# Recognizing a halobacterial antibiotic biosynthesis monooxygenase

An arginine projects from a helix of the target, an antibiotic biosynthesis monooxygenase from Halobacteria, and all three heavy-chain loops of the starting antibody Fv converge on it. Two aspartates pair with its charge, while other side chains lie against it. Every structure and binding effect described here comes from computation, not experiment.

Target: MIIVSNHVRIPESHAETFVQRLKTSHGIEDQPGFVELRVLRPIDADGYITMTTWESQEDYEAWKEGAAFERAHADRSAEETFAAPNEVEIHEVVVERSSD

Starting Fv: VH: QVQLVQSGAEVKKPGSSVKVSCKASGGTFSNTAVGWVRQAPGQGLEWVGSVDPDFETTNYARKFQGRVTITADKSSNIAYMELTSLRFEDTAVYYCARREVGLGGLPPPVRDDESIVWGQGTTVTVSS VL: QSALTQPPSASGSPGQSVTISCTGTYNDPRSFALLSWYQQHAGKVPKLMIFEVNKRASGVPDRFSGSKSGNTASLTVSGLQAEDEADYYCSSYDSSLGRTVFGGGTKLTVL

Modelled complex:
């Protein structure tokens, strides 16, 4: 199980619009191996994070290479909405514990 | 389903301006890019520019930079293209097109050809 | 200069197959994955036929097919019919320009 963290630098003026667009954006839930999406608002951090969890890195790579990923990135007309380039980090979940 | 209805034909003199409207019904402009494409008589399709209605950010083809303004009003579901300093060469049919777009590495909600919808076209004639 | 190059015309007889090419320069192979083909009859709006290189739009007959090899995409129309006579445009998102581009169009004549 892996977590993909996309670090997004979005200007404060666009932050609420960014959050609302992500609330209404669907389709990733139907991808093989998708587990969950969380969008993190900074409290004591430099920016937002879109965080996706996948059953395997192979499932994430397949999605990244697929037409759905390409369609998502075809919105280059919105590049000026970000304050800096996005940065992606990938981690393997080696310990998972939860309440209940 | 989403449909785009454009304003009626316009006859304009050289040096004047035209503003074409594009109204969405059966859907909204959220999570979209609204593009404008023109076709002069007997010619091919030419991209004019686009707007992202959520962020109000625009992208214009270089040949139209400085003469075109593309806007969108999400509350009314109407997009506009205004072209100024009209020339005879601007005589064309102007189409709007609505395309689903993603953000932040996430796909748009639509997964088939319904992600792009065209308006019926607006004929703009520039004559003296 | 157009980033997508198409032949200006193509022709075939009823029942034959015709292939229309669309050649571009792409620095990122993933950008070519969004290539589409449009059909336009005279006086009509463009109709999406093929999207994402080889996927048929809803209601498009299976005699229309798309493919790619390197930096060239192809639209193949098999079993040509009189109603296939139209202009055909390829279109893609050019990541180096940050915008949508169109080929110059191909006039398909059914003899």
């Amino acid at each position: 199980m892996i977590i993909v963290s996309n670090h997004v630098r979005i200007p404060e003026s666009h932050a609420e619009t960014f959050v609302q667009r992500l609330k209404t954006s669907h389709g990733i839930e139907d991808q093989p191996g998708f587990v969950e999406l969380r969008v993190l608002r900074p409290i004591d951090a430099d920016g937002y994070i879109t965080m996706t969890t996948w059953e395997s890195q192979e499932d994430y790579e397949a999605w990244k290479e697929g037409a759905a990923f390409e369609r998502a990135h075809a919105d280059r007309s919105a590049e000026e909405t970000f304050a800096a380039p996005n940065e992606v980090e990938i981690h393997e979940v080696v310990v998972e514990r939860s309440s209940d | 389903q989403v449909q785009l209805v454009q304003s009626g034909a316009e006859v304009k003199k050289p040096g004047s301006s035209v503003k074409v409207s594009c109204k969405a019904s059966g859907g909204t402009f959220s999570n979209t890019a609204v593009g404008w494409v023109r076709q002069a008589p007997g010619q091919g399709l030419e991209w004019v520019g686009s707007v992202d209605p959520d962020f109000e950010t625009t992208n214009y083809a270089r040949k139209f930079q400085g003469r075109v303004t593309i806007t969108a009003d999400k509350s009314s579901n109407i997009a506009y293209m205004e072209l100024t300093s009209l020339r005879f060469e601007d005589t064309a049919v102007y189409y709007c097109a609505r395309r689903e777009v993603g953000l932040g590495g996430l796909p748009p909600p639509v997964r088939d050809d319904e992600s792009i919808v065209w308006g019926q076209g607006t004929t703009v004639t520039v004559s003296s | 200069q157009s980033a997508l190059t198409q032949p200006p015309s193509a022709s075939g007889s009823p029942g034959q197959s015709v292939t229309i090419s669309c050649t571009g320069t792409y620095n990122d192979p993933r950008s070519f994955a969004l290539l589409s083909w449009y059909q336009q009859h005279a006086g009509k709006v463009p109709k999406l036929m093929i999207f994402e290189v080889n996927k048929r739009a809803s209601g498009v007959p299976d005699r229309f097919s798309g493919s790619k090899s390197g930096n060239t995409a192809s639209l193949t129309v098999s079993g040509l019919q009189a109603e296939d006579e139209a202009d055909y445009y390829c279109s893609s998102y050019d990541s180096s320009l940050g915008r949508t581009v169109f080929g110059g169009g191909t006039k398909l004549t059914v003899l």

Numbering is sequential along each chain. Antibody residues are marked VH or VL, and unmarked residues belong to the target. Each variant is made from, and compared with, the incumbent, the best design so far.

## The hydrophobic contacts and the light-chain rim

The first variant combines VH Leu106Ile, in CDR-H3, with VL Leu34Ile, in CDR-L1. The VH leucine rests on Leu22 and Leu37, the VL leucine on Glu70 and Arg71. Predicted binding is stronger, and both mutations are carried forward. VH Ile106 keeps its partners and adds Ile28, VL Ile34 lets go of Arg71, and the VH Gly104 backbone gains a hydrogen bond to Thr50. Isoleucine may fit the aliphatic patch better, though neither mutation is tested alone.

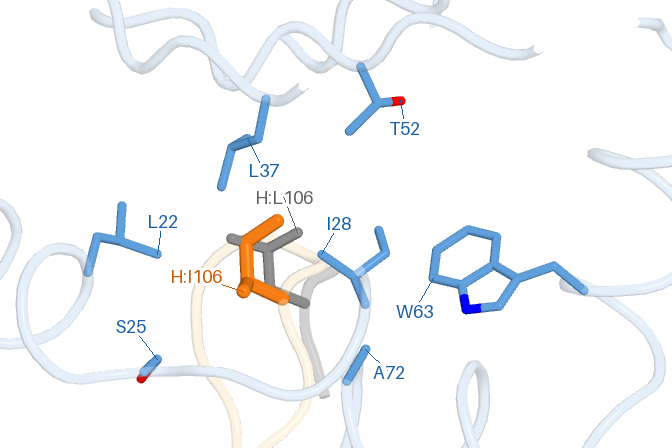
VH Leu106Ile, with the old side chain gray, the new one orange, and target residues including Leu22, Ile28 and Leu37 blue. Dashes in these pictures mark polar contacts in a single prediction; a bond that most other predictions lack is treated as absent in the text.

VH Phe55Thr replaces a CDR-H2 ring lying against His14, Thr17, Phe18, Arg21 and Thr81, while VL Ala33Lys lengthens a residue that grazes Gly66 and Ala67. The predicted effect is strongly negative, and no reliable binding pose emerges. Threonine probably cannot cover the ring's broad footprint, although the new lysine may share the blame.

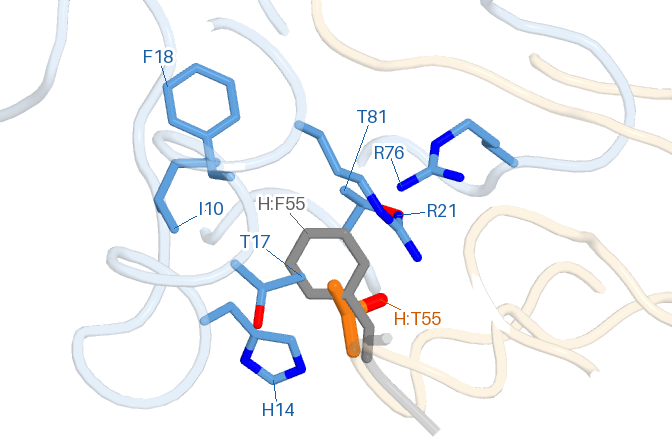
VH Phe55Thr beside His14, Thr17, Phe18 and Arg21.

VH Pro108Gly alters a CDR-H3 contact with Arg71. It comes with VL Arg30Asn, whose original arginine touches Phe69 and sits near the like-charged Arg76. Predicted binding is much weaker, and the antibody cannot be placed with confidence. Any relief of repulsion may be outweighed by exchanging rigid proline for flexible glycine.

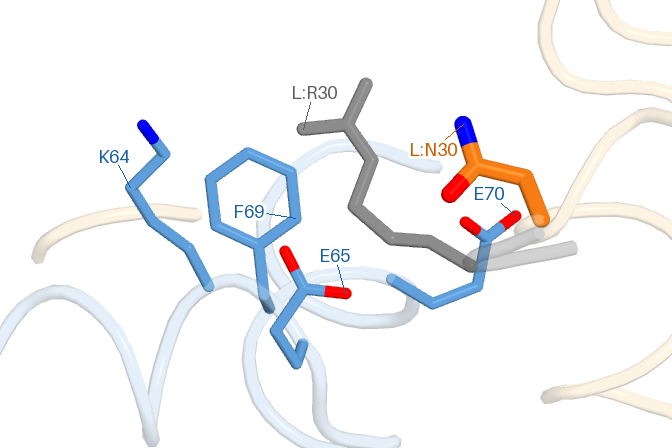
VL Arg30Asn near Glu65, Phe69 and Glu70, with the variant laid onto the earlier pose.

## The CDR-H3 tip and its neighbors

VH Gly104Thr adds a side chain where the backbone bonds to Thr50, and VL Ser31Asn changes a marginal contact with Glu70. The pair is predicted to be harmful. VH Thr104 hydrogen-bonds to His73 instead, and VL Asn31 finds no steady partner. Packing is lost between VH Thr57 and Thr81, VH Leu103 and Leu22, and VH Pro108 and Arg71, which the new polar contact perhaps fails to repay.

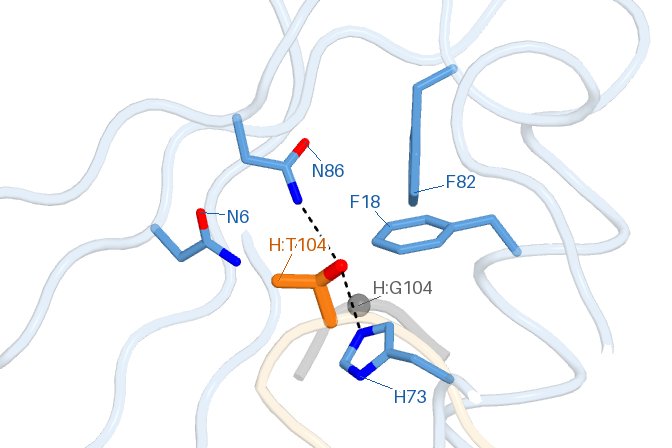
VH Gly104Thr among Asn6, Phe18, His73 and Phe82.

Next door, VH Gly105Tyr changes a residue in light contact with Asn6, Trp63, Ala72 and His73. This single mutation is predicted to weaken binding greatly. No dependable pose results, but the position plausibly lacks room for a ring or needs a backbone conformation that favors glycine.

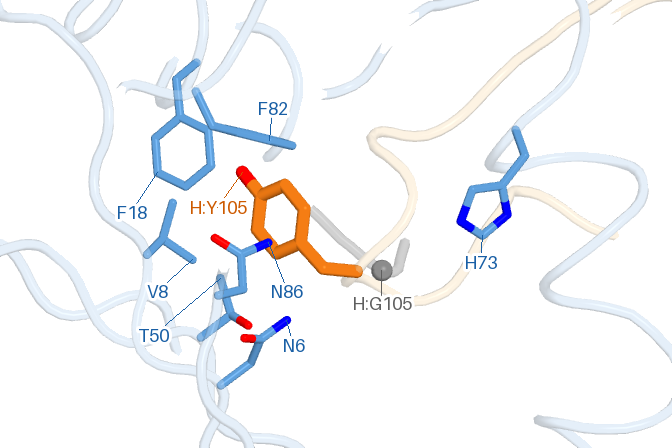
VH Gly105Tyr with Asn6, Phe18, Thr50 and His73.

VH Asn31Asp puts a charge on a CDR-H1 residue that leans on Arg21 and hydrogen-bonds to Thr24. Alongside it, VH Ile106Phe enlarges the side chain facing Leu22, Ile28 and Leu37. The predicted effect is negative, with the pose left uncertain. The ring may crowd the aliphatic patch, or aspartate may be a poor substitute for an amide that can donate hydrogen bonds.

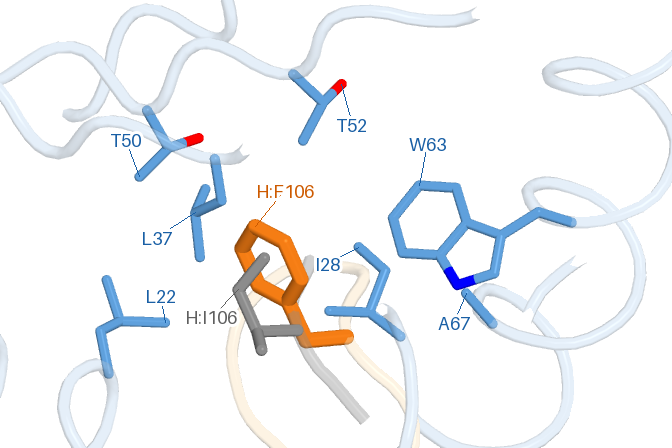
VH Ile106Phe with Leu22, Ile28, Leu37 and Trp63.

VH Pro108Asp and VL Ser31Asp replace the proline on Arg71 and the serine skimming Glu70. Binding is predicted to be far weaker, and the new contacts cannot be assigned. Aspartate might seem a natural partner for Arg71, but like glycine it gives up proline's backbone restraint. The VL aspartate could also repel Glu70.

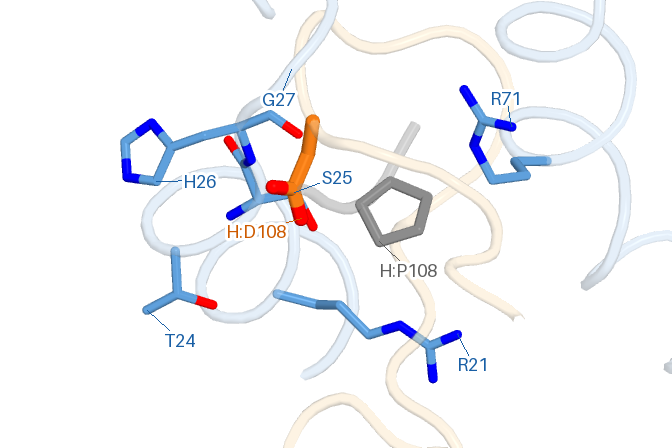
VH Pro108Asp near His26, Gly27 and Arg71, with the variant superposed on the earlier pose.

VH Pro107Ile changes the proline nestled against Gly27, Ile28, Ala68 and Ala72, while VL Ser95Tyr enlarges a CDR-L3 residue just reaching Arg76. Together they are predicted to be very harmful, leaving no trustworthy pose. Proline's compact ring may suit a surface made largely of small residues, though the tyrosine's part is unknown.

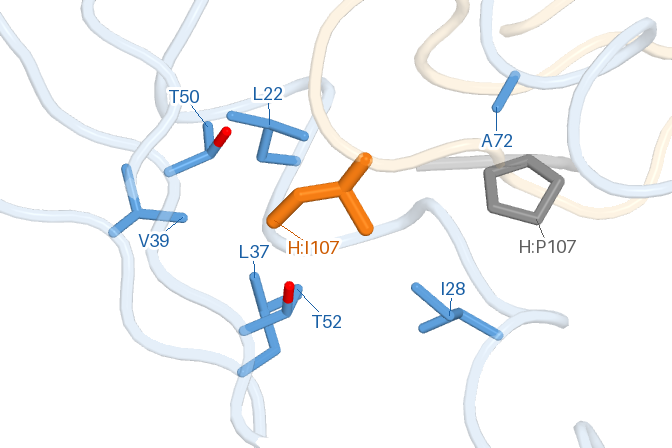
VH Pro107Ile near Leu22, Ile28 and Ala72, with the variant laid onto the earlier pose.

The same proline is replaced in VH Pro107Tyr, now with VL Gly98Ile at a glancing contact with Ala74. Predicted binding is weaker, again without a settled pose. The two variants hint that the proline shapes the loop, but each carries a second mutation.

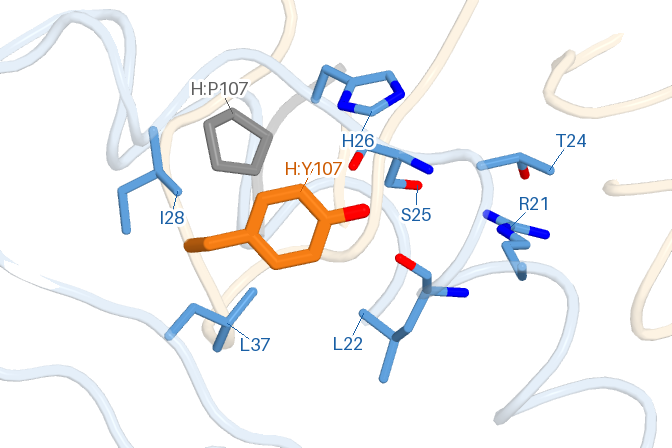
VH Pro107Tyr near Ser25, His26 and Ile28, with the variant placed in the earlier pose.

VH Val110Ala trims a CDR-H3 side chain that only brushes Arg71. It is predicted to be harmless, with binding about unchanged, and the incumbent stays. Alanine makes the same faint contact, suggesting that valine's extra methyl groups contribute little here.

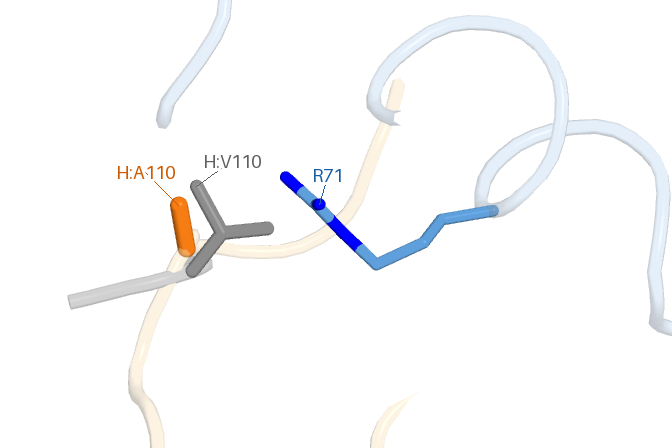
VH Val110Ala beside Arg71.

VH Ala33Ser adds a hydroxyl at a CDR-H1 position with no steady partner, and VH Gly104Leu replaces the glycine bonded to Thr50. The predicted effect is positive, making this variant the incumbent. VH Leu104 packs against Phe18, Thr50 and Phe82, while VH Ser33 just reaches Asp75. Hydrogen bonds appear from VH Asn31 to Arg21 and from the VH Gly105 backbone to Trp63, and VH Asp54 meets Thr17.

The packing that disappears with threonine at VH 104 disappears here too. Leucine may compensate by filling a hydrophobic space that short, polar threonine cannot, although its contribution is not separated from the serine's.

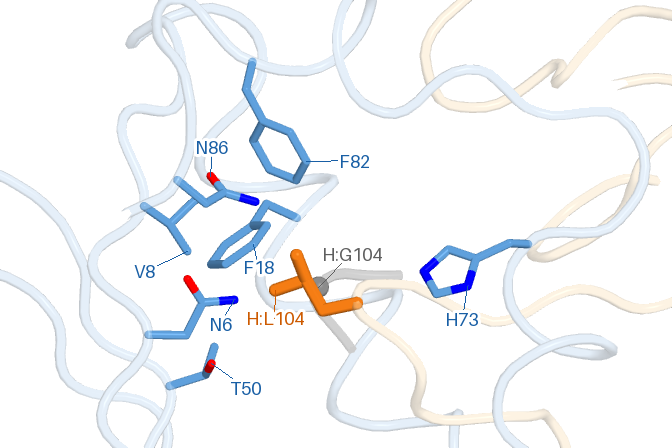
VH Gly104Leu among Val8, Phe18, Thr50 and Phe82.

## Around Arg21

VH Asp54Glu lengthens a CDR-H2 residue that touches Thr17 and forms a salt bridge with Arg21. VH Gly102His adds a ring where the CDR-H3 backbone bonds to that same arginine. The combination is predicted to weaken binding sharply, and no clear pose is found. Since the acidic charge is retained, altered reach or crowding around Arg21 is a plausible cause.

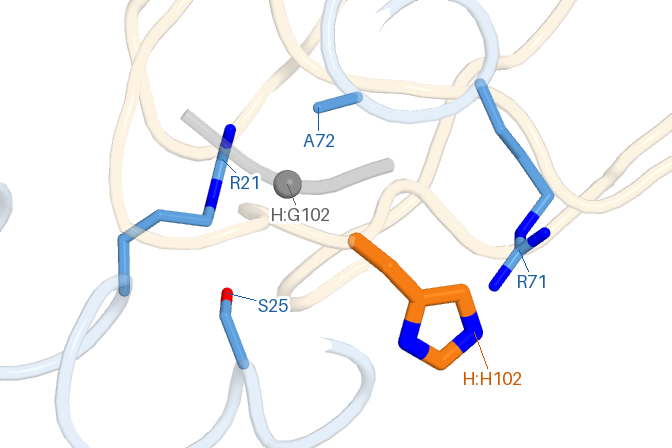
VH Gly102His near Arg21, Ser25, Arg71 and Ala72, with the variant overlaid on the earlier pose.

## Along the Glu70 helix

VH Pro109Ser alters a residue loosely touching Thr24, His26 and Gly27. With it, VL Ile34Leu restores the starting leucine where isoleucine now rests on Ala67, Glu70 and Arg71. The pair is predicted to be helpful, and both mutations are kept. VL Leu34 has the same partners, VH Ser109 stays near His26 and Gly27, and VH Leu103 trades Phe82 for Leu22. These small shifts do not explain the gain.

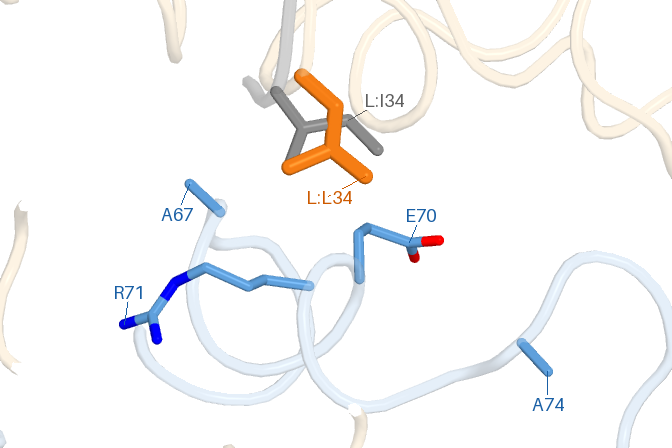
VL Ile34Leu beside Ala67, Glu70, Arg71 and Ala74.

VL Tyr93Ile, on its own, replaces a CDR-L3 ring lying against Asp75. It is predicted to strengthen binding and joins the incumbent. Isoleucine settles on Ala74, VH Ser33 now packs against and hydrogen-bonds to Asp75, and VH Thr57 bonds to Ser77. VL Thr100 loses its bond to Asp75, and VH Leu103 leaves Leu22. Removing the ring may let this stretch of the target engage the VH hydroxyl groups.

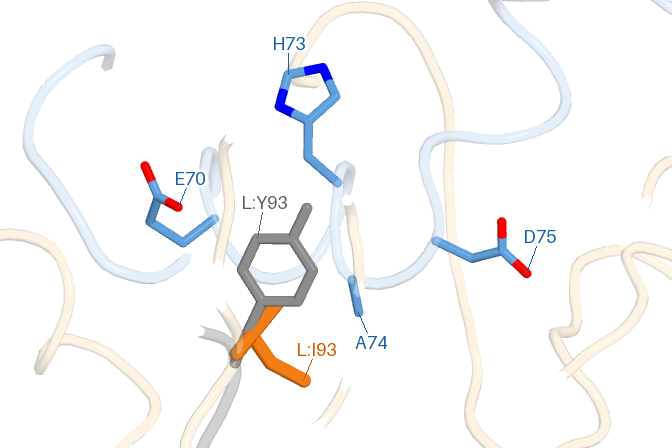
VL Tyr93Ile with Glu70, His73, Ala74 and Asp75.

VL Arg30Leu removes the charge from a residue that now only grazes Glu65. Predicted binding is weaker. Leucine finds no stable contact, and although VL Ser31 gains packing on Glu70, VL Ala33 loses it. Backbone hydrogen bonds from VH Gly102 to Ala72 and from VL Ser95 to Arg76 also vanish. Arginine may help orient the antibody beside this acidic surface, which would also fit the asparagine variant.

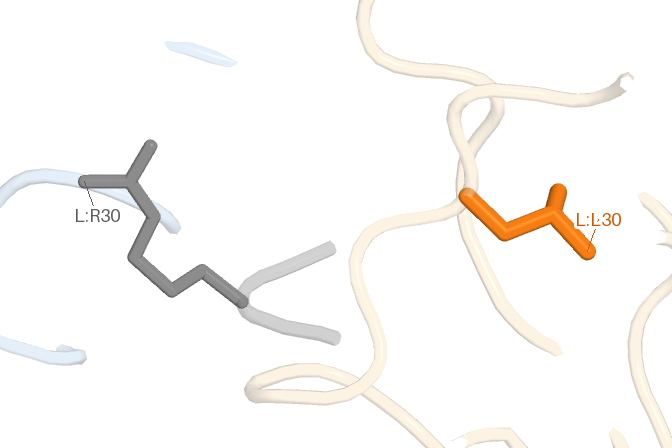
VL Arg30Leu, with the old binder laid onto the new pose and no target residue close enough to draw.

## The rings of CDR-H2 and CDR-H3

VH Phe55Gln replaces the ring spanning His14, Thr17, Phe18, Arg21 and Ala78. VL Ser95Gly strips the side chain from a residue that hydrogen-bonds to Glu70 and, through its backbone, to Arg76. The predicted effect is strongly negative, with no reliable pose. As with threonine, a polar group probably cannot replace the aromatic packing, though losing the serine may also matter.

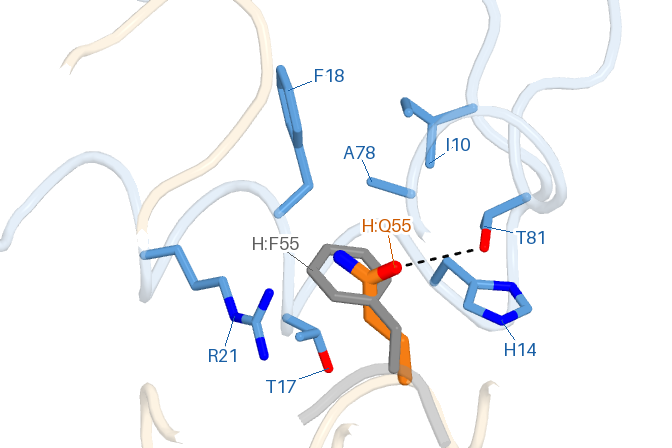
VH Phe55Gln among His14, Thr17, Phe18, Arg21 and Ala78.

VH Pro107Ser and VH Pro108Tyr replace adjacent prolines whose backbones pair with those of Gly27 and His26, respectively. The first also presses on Gly27, Ala68 and Ala72. Predicted binding is far weaker. The pose shifts, with VH Ser107 meeting Phe82 and bonding to Asn86, and VH Tyr108 skimming Ala78 and Asn86. Despite some new packing elsewhere, VH Ser33 loses Asp75 and VH Asn31 no longer lies against Arg21. The prolines appear to hold the loop in register.

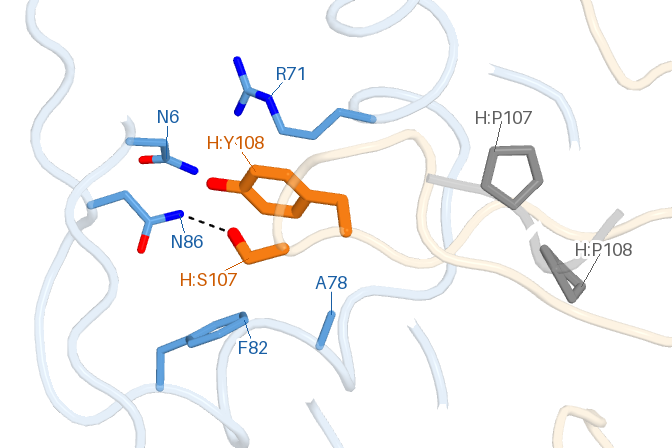
VH Pro107Ser and VH Pro108Tyr near Ala78, Phe82 and Asn86, with the old binder laid onto the new pose.

## The whole interface

The best design carries VH Ala33Ser, VH Gly104Leu, VH Leu106Ile, VH Pro109Ser and VL Tyr93Ile. Its predicted binding is far stronger than that of the starting Fv, and its interface is modelled with confidence.

Final Fv: VH: QVQLVQSGAEVKKPGSSVKVSCKASGGTFSNTSVGWVRQAPGQGLEWVGSVDPDFETTNYARKFQGRVTITADKSSNIAYMELTSLRFEDTAVYYCARREVGLLGIPPSVRDDESIVWGQGTTVTVSS VL: QSALTQPPSASGSPGQSVTISCTGTYNDPRSFALLSWYQQHAGKVPKLMIFEVNKRASGVPDRFSGSKSGNTASLTVSGLQAEDEADYYCSSIDSSLGRTVFGGGTKLTVL

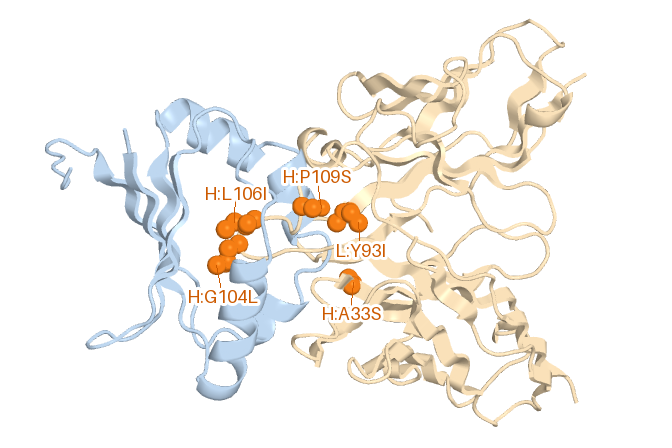
The final complex, with the target pale blue, the binder pale orange and side chains that differ from the start as orange spheres.

The predictions favor a CDR-H3 tip that presents aliphatic side chains: VH Leu103 against Phe18 and Arg21, VH Leu104 against Val8, Phe18, Thr50 and Phe82, and VH Ile106 against Ser25, Ile28 and Leu37. Glycines at VH 102 and 105 and prolines at VH 107 and 108 supply backbone hydrogen bonds and probably set the loop's shape. Around Arg21, the favored design keeps the short acids VH Asp52 and VH Asp54, the amide of VH Asn31 and the ring of VH Phe55.

On the other flank, it offers small hydroxyl groups to Asp75 (VH Ser33 and VH Ser50), aliphatic packing along the Glu70 helix (VL Leu34 and VL Ile93), and an acid to Arg71 (VL Glu52). VH 109 and 110 appear to tolerate smaller residues. Single mutations argue against tyrosine at VH 105 and against trading VL Arg30 for leucine. With the lesser certainty of paired mutations, the predictions also disfavor polar replacements at VH 55 or 104, a ring at VH 106, added bulk around Arg21, and loss of the proline at VH 107 or 108.